# Mutating a nanobody against a DUF2478 protein

The target is a DUF2478 domain-containing protein from a Rhodospirillaceae bacterium.

Target sequence: MTDSTAMNENTPAWHAWMRPDQRTGYAVAAVASNGSGTTGLVLTEVARRLQAEGHRLAGVVQIEQDRDPDALCDMVLTVLPDGPRIDITQILGRHAQSCRLDQQALEDAVGFVDRSLDDRSQLLVINKFGKRESEGGGFRQTIARAVELDVPVLLGIGTEERHALEDYIGEDLVILPDDAGTILAWCHSCLEKH

Starting nanobody, numbered sequentially: QVQLQESGGGLVQAGGSLRLSCAASGRTSSIGSMGWFRQAPGKEREFVAAIILDGGSTYDADSVKGRFAISRDNAKNTVYLQMNSLKPEDTAVYYCAALKKEYFSSEADRYDYWGQGTQVTVSS

Modelled complex:
Amino acid sequence: MTDSTAMNENTPAWHAWMRPDQRTGYAVAAVASNGSGTTGLVLTEVARRLQAEGHRLAGVVQIEQDRDPDALCDMVLTVLPDGPRIDITQILGRHAQSCRLDQQALEDAVGFVDRSLDDRSQLLVINKFGKRESEGGGFRQTIARAVELDVPVLLGIGTEERHALEDYIGEDLVILPDDAGTILAWCHSCLEKH
Amino acid sequence: QVQLQESGGGLVQAGGSLRLSCAASGRTSSIGSMGWFRQAPGKEREFVAAIILDGGSTYDADSVKGRFAISRDNAKNTVYLQMNSLKPEDTAVYYCAALKKEYFSSEADRYDYWGQGTQVTVSS
Repeated sequence: MTDSTAMNENTPAWHAWMRPDQRTGYAVAAVASNGSGTTGLVLTEVARRLQAEGHRLAGVVQIEQDRDPDALCDMVLTVLPDGPRIDITQILGRHAQSCRLDQQALEDAVGFVDRSLDDRSQLLVINKFGKRESEGGGFRQTIARAVELDVPVLLGIGTEERHALEDYIGEDLVILPDDAGTILAWCHSCLEKH
Repeated sequence: QVQLQESGGGLVQAGGSLRLSCAASGRTSSIGSMGWFRQAPGKEREFVAAIILDGGSTYDADSVKGRFAISRDNAKNTVYLQMNSLKPEDTAVYYCAALKKEYFSSEADRYDYWGQGTQVTVSS
């Protein structure tokens, strides 16, 4: 294979973590937010393309077209592969500038994912490793189960939870840019080895 | 353009059962999901259960999980709420609601259409 098609040495270290002779642990990658709020949509596009290729996914992604200019916060998740869509937003008054997770709705989404995740799943996608996960709840146990099943894990994270995720996963965590092409390349690498 | 009519409420003793019905009429092809909310006196309207009409997936509030079941008939113009093992705290006005989108929501403000409500009273 020619090096002319390879990413140059300025590429994030995920290539180094992906090399077969250096990989000794879990296939877990996190997509770091660049502050634009687009990471959830990028993960949705990645999941759509992998499913179109015939891969069996588990997890949750954000739906693309639930943004309402009059809504202060919209978080509707699609449960993969064939699960329902569920609104996990709690609206706090007319003037709230904060979106609050509906913790019960989030737990129900976790339940849907847990029922579909098994050793036939090729990739677990979680739209966001957030405050609930950093505190030991939400999808944290789902991630652990995917690792136990040798199912690769792709997560979205914000800057505030990155340290907690690094502590949770350790040295095997790969950080990916918020770029669908790069993320898909990582996913395809995992799917070829799995 | 969509009208929702609840029926089946009434008085029942604790431990008993009721089945609520919600019949939709008008432009029912625009409905993606339907659900039930309830409101006890002096309280906020509380989500109970929802169903996505295409595929029939259901979603229940934790407070009623295992006791209530939402379903629909084959014509998909009527949804039901089967309520078992009723408790006095289930006493409320039960409202049917419909959403043009194909997703579950526990937020009443998301719903496009509402029925008039039916009273359920559970005596101890």

Every structure and outcome here comes from computation, not from measurement.

## 1. E107Y

Would the nanobody's E107Y mutant be a stronger or weaker candidate for binding the target?

Prediction: Weaker, it seems.

In the starting design, our first parent, Glu107 of the binder's CDR3 loop sits near a like charge, the target's Asp102. Tyrosine removes that repulsion, yet the mutant cannot be placed reliably on the target. The ring may be too bulky here.

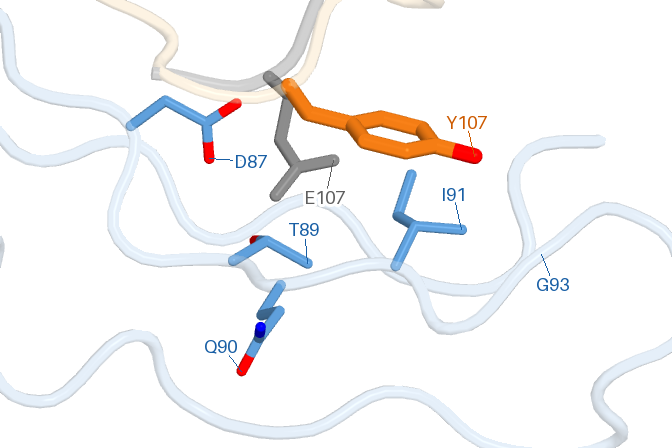
E107Y near target Asp87, Thr89 and Ile91, with the old side chain gray, the new one orange and target residues blue. Dashes in these pictures mark polar contacts in a single prediction; some don't hold up in repeat predictions, and the text doesn't count them.

## 2. F104R

Does the F104R mutant retain, exceed or fall short of the parent's binding?

Prediction: It falls short.

Phe104 in CDR3 rests against the target's Pro84 and Ile86, while its backbone hydrogen-bonds to the backbone of target Arg85 and Asp87. With arginine, no dependable binding mode emerges. A charged group probably suits this nonpolar patch poorly.

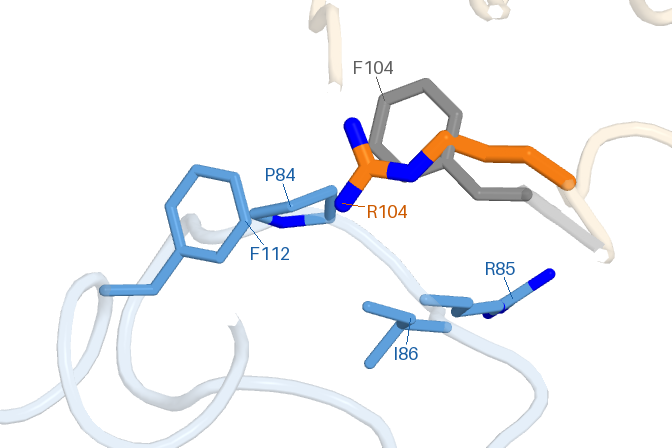
F104R, overlaid on the parent's pose, with target Pro84, Arg85, Ile86 and Phe112.

## 3. T58F and F104H

Is the mutant carrying T58F and F104H worse at binding than the parent?

Prediction: Yes, worse.

Thr58 in CDR2 only grazes the target's Phe112, whereas the binder's Phe104 lies against a target strand. The mutant's placement is uncertain. Histidine keeps a ring but is smaller and more polar, which may be the trouble, though either mutation could be responsible.

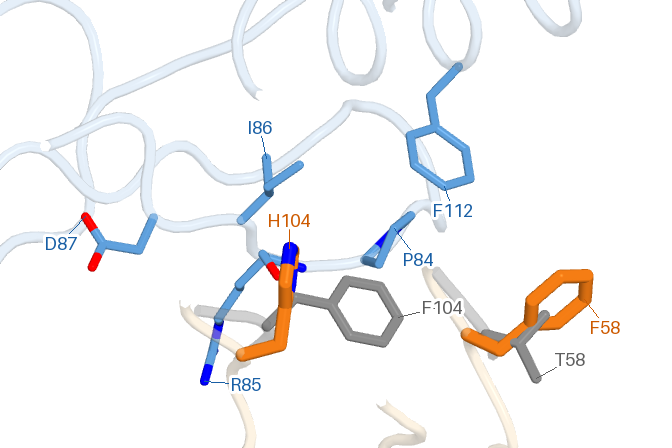
F104H and T58F, overlaid on the parent's pose, with target Pro84, Ile86 and Phe112.

## 4. F104E

Would F104E make a stronger or weaker binding candidate?

Prediction: Weaker, it seems.

Glutamate puts a negative charge where the binder's ring covered target Pro84 and Ile86, and no convincing complex results. Since both charges do poorly here, the likely need is for a hydrophobic side chain.

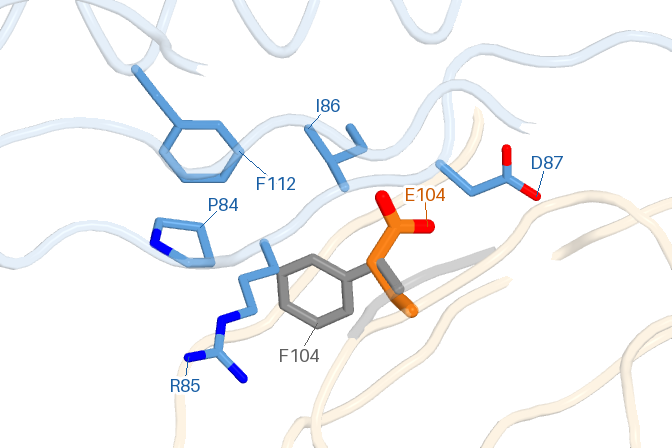
F104E, overlaid on the parent's pose, with target Pro84 through Asp87 and Phe112.

## 5. R110H

Does the R110H mutant match the parent's binding, exceed it or fall short?

Prediction: It falls short.

Arg110 in CDR3 does three jobs on the target: it forms a salt bridge with Asp87, hydrogen-bonds to the backbone of Cys73 and leans on Ile91. Histidine leaves the docking unresolved. Shorter and mostly neutral, it probably lacks both the reach and the charge.

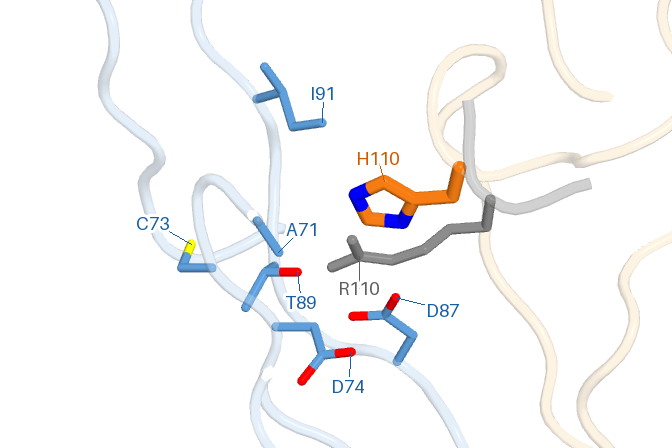
R110H with target Cys73, Asp74, Asp87 and Ile91.

## 6. I52E and S105Y

Does the mutant with I52E and S105Y bind worse than the parent?

Prediction: Yes, worse.

Ile52 in CDR2 touches the target's Pro84, and Ser105 in CDR3 hydrogen-bonds to the target's Asp87. The mutant has no trustworthy modelled position. A charge beside the proline could be costly, as could a large ring in a serine's space, and this pair cannot separate the two.

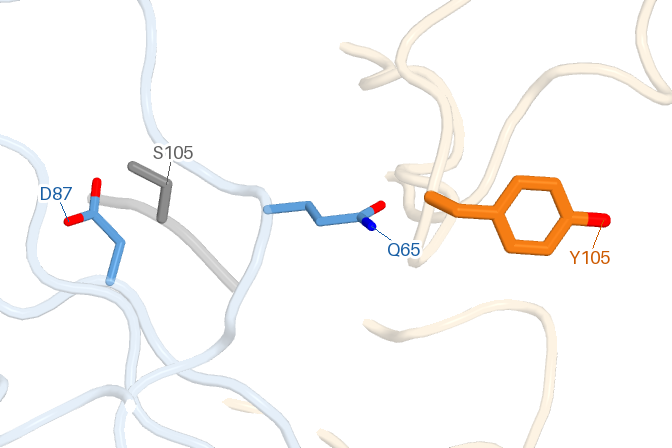
S105Y, overlaid on the parent's pose, with target Gln65 and Asp87.

## 7. G32K and E107N

Would G32K with E107N give a stronger or weaker binding candidate?

Prediction: Much stronger, it seems. This mutant becomes the parent.

Position 32 in CDR1 makes no lasting target contact as glycine or lysine. In CDR3, Asn107 sheds the negative charge near target Asp102 and settles against target Ile91. The binder's framework residue Asp62 also gains a hydrogen bond to target Gln104.

Asparagine may relieve the repulsion without tyrosine's bulk. However, neither mutation is tested alone, so the credit belongs to the pair.

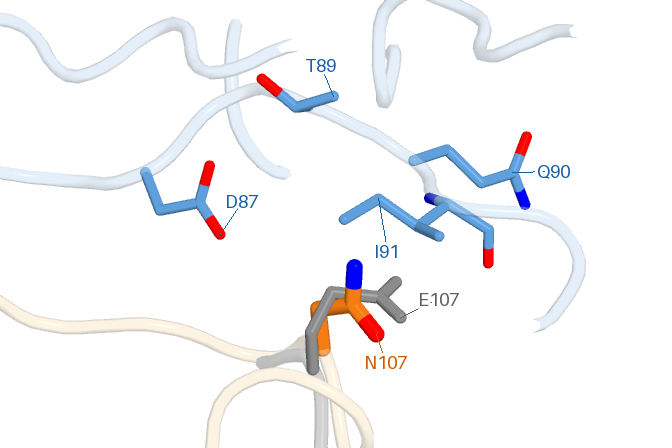
E107N with target Asp87, Thr89, Gln90 and Ile91.

## 8. S57Y

Does the S57Y mutant retain, exceed or fall short of the new parent's binding?

Prediction: It falls short.

Ser57 in CDR2 has no consistent partner, while tyrosine reaches the target's Pro84. Elsewhere, the binder's Asn107 gains hydrogen bonds to target Asp87 and the Thr89 backbone, and its Arg110 loses a salt bridge with target Asp74. These mixed changes do not clearly explain the decline.

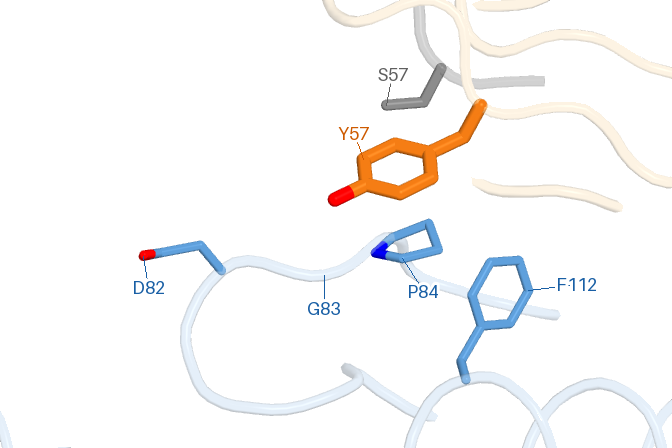
S57Y with target Asp82, Gly83, Pro84 and Phe112.

## 9. Y103H and F104M

Is the mutant combining Y103H and F104M worse at binding than the parent?

Prediction: Yes, far worse.

These neighboring CDR3 rings share a stretch of the target. Tyr103 lies against target Val76, Arg85 and Asp87, and Phe104 now covers target Phe112 as well as Pro84 and Ile86. With both replaced, the complex cannot be modelled with confidence. Histidine and flexible methionine may cover this surface less well, though their separate effects are unknown.

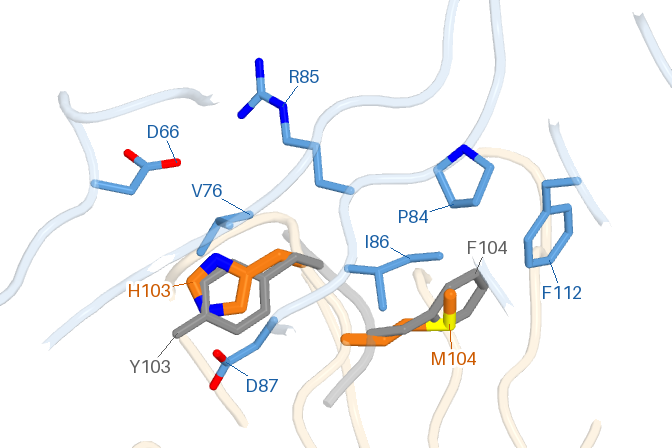
F104M and Y103H with target Val76, Pro84 through Asp87, and Phe112.

## 10. D109E

Would the D109E mutant be a stronger or weaker candidate for binding?

Prediction: Stronger, it seems. D109E is carried forward.

Asp109 in CDR3 only brushes the target's Ile91 and Gly93. Glutamate keeps the charge and adds a methylene group, and it packs against Ile91.

The binder's Asn107 gains hydrogen bonds to target Asp87 and the Thr89 backbone, while its Arg110 loses the salt bridge to target Asp74. Those same shifts accompany the unsuccessful S57Y, so glutamate's extra reach is the more plausible explanation.

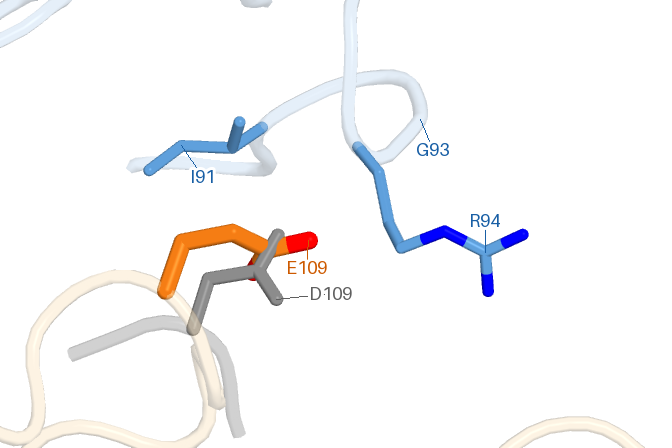
D109E with target Ile91, Gly93 and Arg94.

## 11. S105G and S106I

With S105G and S106I, does binding match, exceed or fall short of the parent's?

Prediction: It falls far short.

Each CDR3 serine hydrogen-bonds to a target carboxylate, Ser105 to Asp87 and Ser106 to Asp102. Neither glycine nor isoleucine has a side chain that can do this, and the mutant finds no clear seat on the target. Losing both hydroxyls may be the cause, perhaps compounded by glycine loosening the loop.

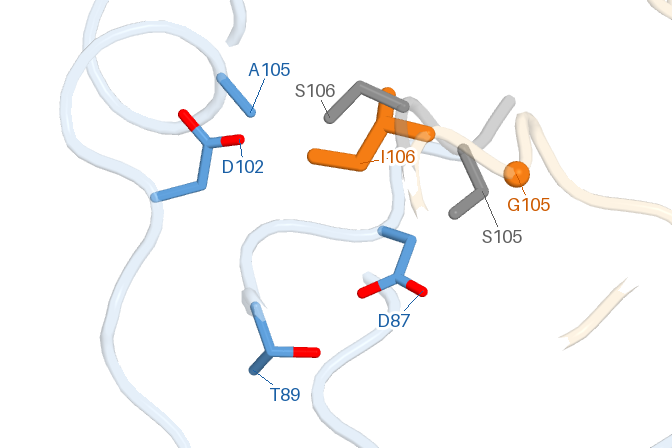
S106I and S105G with target Asp87, Thr89, Asp102 and Ala105.

## 12. E102R and R110N

Does the mutant carrying E102R and R110N bind worse than the parent?

Prediction: Yes, much worse.

Glu102 in CDR3 forms a salt bridge with target Arg85, and the binder's Arg110 pairs with target Asp87 while also contacting Cys73, Thr89 and Ile91. The mutant's orientation is left in doubt. One mutation would set two positive charges together and the other removes a positive partner, so both plausibly spoil the charge matching.

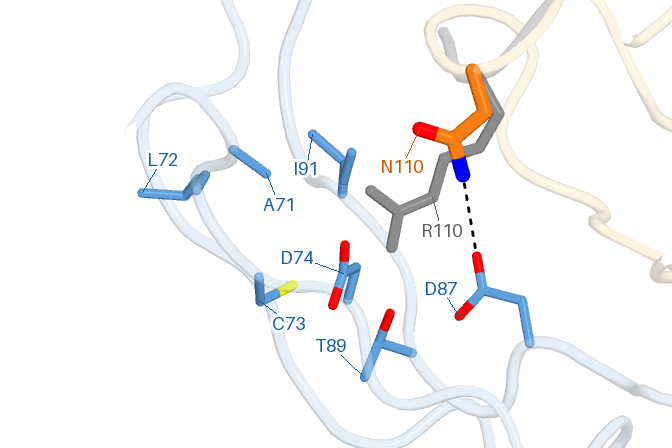
R110N with target Cys73, Asp74, Asp87, Thr89 and Ile91.

## 13. E102D

Would E102D make the nanobody a stronger or weaker binding candidate?

Prediction: Weaker, it seems.

Aspartate keeps the salt bridge with target Arg85, but the binder's backbone at this CDR3 position loses its hydrogen bonds to target Asp66 and Arg85. The shorter side chain may pull the loop out of place to reach its partner, which suggests that length matters alongside charge.

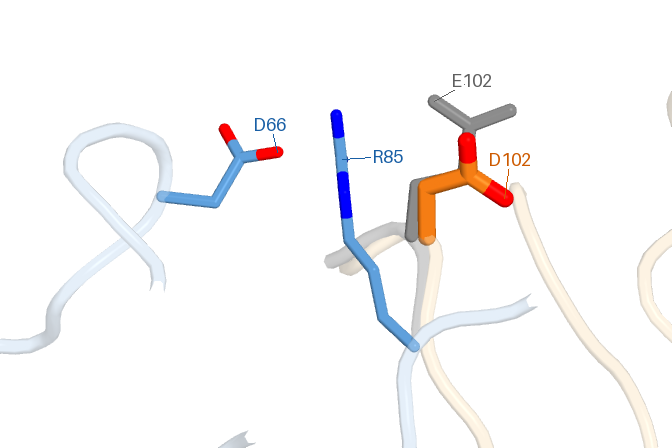
E102D with target Asp66 and Arg85.

## 14. S106R

Does the S106R mutant retain, exceed or fall short of the parent's binding?

Prediction: It exceeds it, and becomes the parent.

In CDR3, Ser106 offers the target's Asp102 a hydrogen bond. Arginine turns this into a salt bridge and lays its long side chain against target Gln104 and Ala105, in a helix. Complementary charge and added packing probably both help, and this single mutation can take the credit.

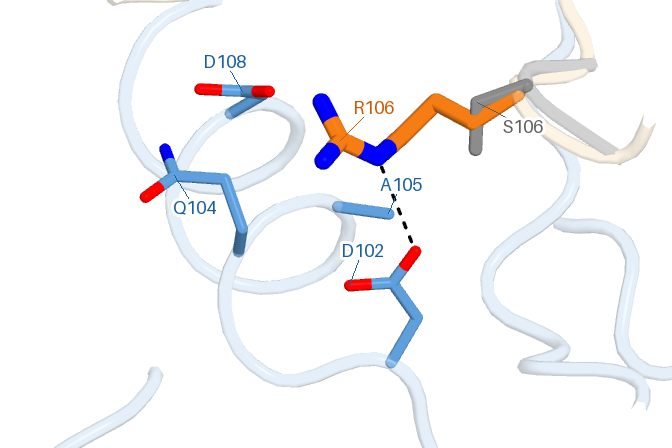
S106R with target Asp102, Gln104, Ala105 and Asp108.

## 15. S30I and F104L

Is the mutant with S30I and F104L worse at binding than the parent?

Prediction: Yes, worse.

Position 30 in CDR1 has no stable target contact before or after. In CDR3, Leu104 preserves the backbone hydrogen bonds and still meets target Pro84 and Phe112, but loses Ile86.

Other binder residues shift too. Ser57 reaches target Pro84, Arg106 switches its salt bridge from target Asp102 to Asp108, and Tyr59 loses its hydrogen bond to that same Asp108. Leucine may underfill the ring's space, though S30I could also contribute.

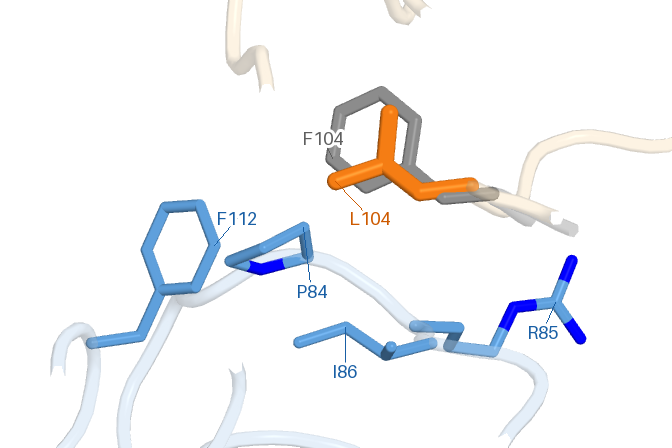
F104L with target Pro84, Arg85, Ile86 and Phe112.

## 16. S105T

Would the S105T mutant be a stronger or weaker candidate for binding?

Prediction: Neither; it seems about equivalent. The parent keeps its serine.

At this CDR3 position, both residues nestle against the target's Asp87 and hydrogen-bond to it. Threonine preserves the hydroxyl, and its extra methyl group appears to be tolerated without adding anything useful.

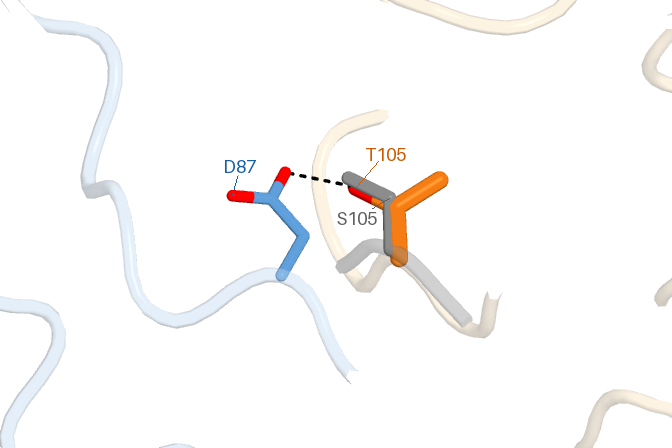
S105T with target Asp87.

## 17. Y59W and K101I

Does the mutant combining Y59W and K101I retain, exceed or fall short of the parent's binding?

Prediction: It falls short.

In CDR2, Trp59 keeps tyrosine's contacts with target Ile86 and Asp108, hydrogen bond included, and adds Ala105. In CDR3, Lys101 touches target Asp66 and hydrogen-bonds to its backbone, and isoleucine gives up both interactions.

Meanwhile, the binder's Arg106 loses touch with target Ala105, and its Arg110 trades the bond to target Cys73 for a salt bridge with Asp74. The cost could come from the missing lysine, crowding by tryptophan, or both.

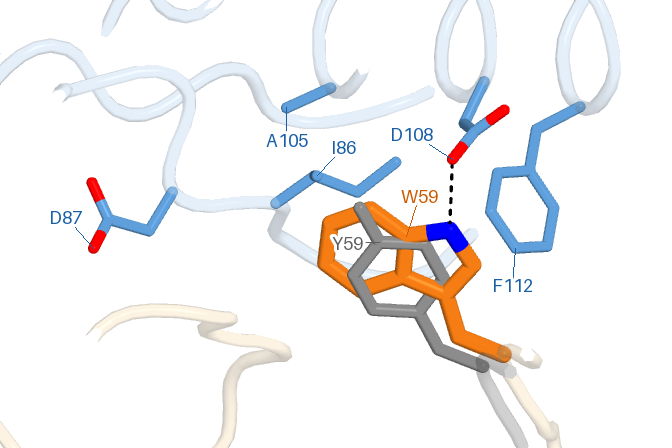
Y59W with target Ile86, Ala105, Asp108 and Phe112.

## What this target wants from a binder

The best design carries G32K, E107N, D109E and S106R. It is predicted to bind far better than the starting nanobody, through a confidently modelled interface.

Final sequence: QVQLQESGGGLVQAGGSLRLSCAASGRTSSIKSMGWFRQAPGKEREFVAAIILDGGSTYDADSVKGRFAISRDNAKNTVYLQMNSLKPEDTAVYYCAALKKEYFSRNAERYDYWGQGTQVTVSS

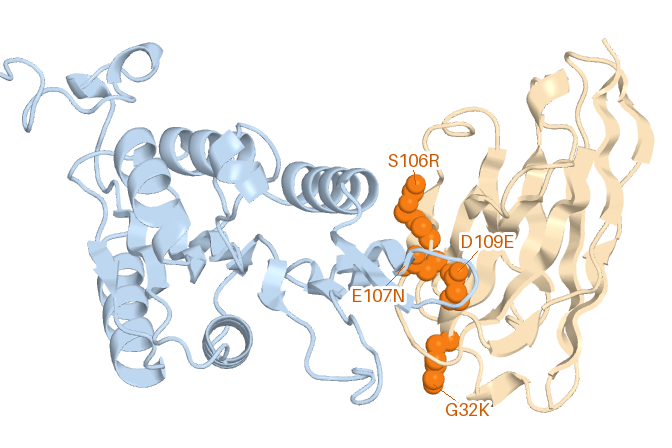
The final complex, with the target pale blue, the binder pale orange and side chains that differ from the start as orange spheres.

The predictions favor a CDR3 that pairs its backbone with the target strand around Arg85 and Asp87, with aromatic rings at binder positions 103 and 104. Every mutant that replaces Phe104 fares worse, although only the charged replacements are tested alone. From CDR2, Tyr59 adds support at target Ile86 and Asp108.

Around those rings, they favor long side chains of complementary charge: Glu102 for target Arg85, Arg106 for target Asp102, and Arg110 for target Asp87. The preferred binder also has a small hydroxyl residue at 105, a compact, neutral asparagine at 107, glutamate at 109 to reach target Ile91, and Lys101 beside target Asp66.

In the binder, the predictions argue against charge at 104, a bulky ring at 107, shorter side chains at 102 or 110, and stripping the polar groups from 105 and 106 together. They also discourage adding bulk merely to gain a contact, since Tyr57 reaches the target and still gives a weaker predicted binder.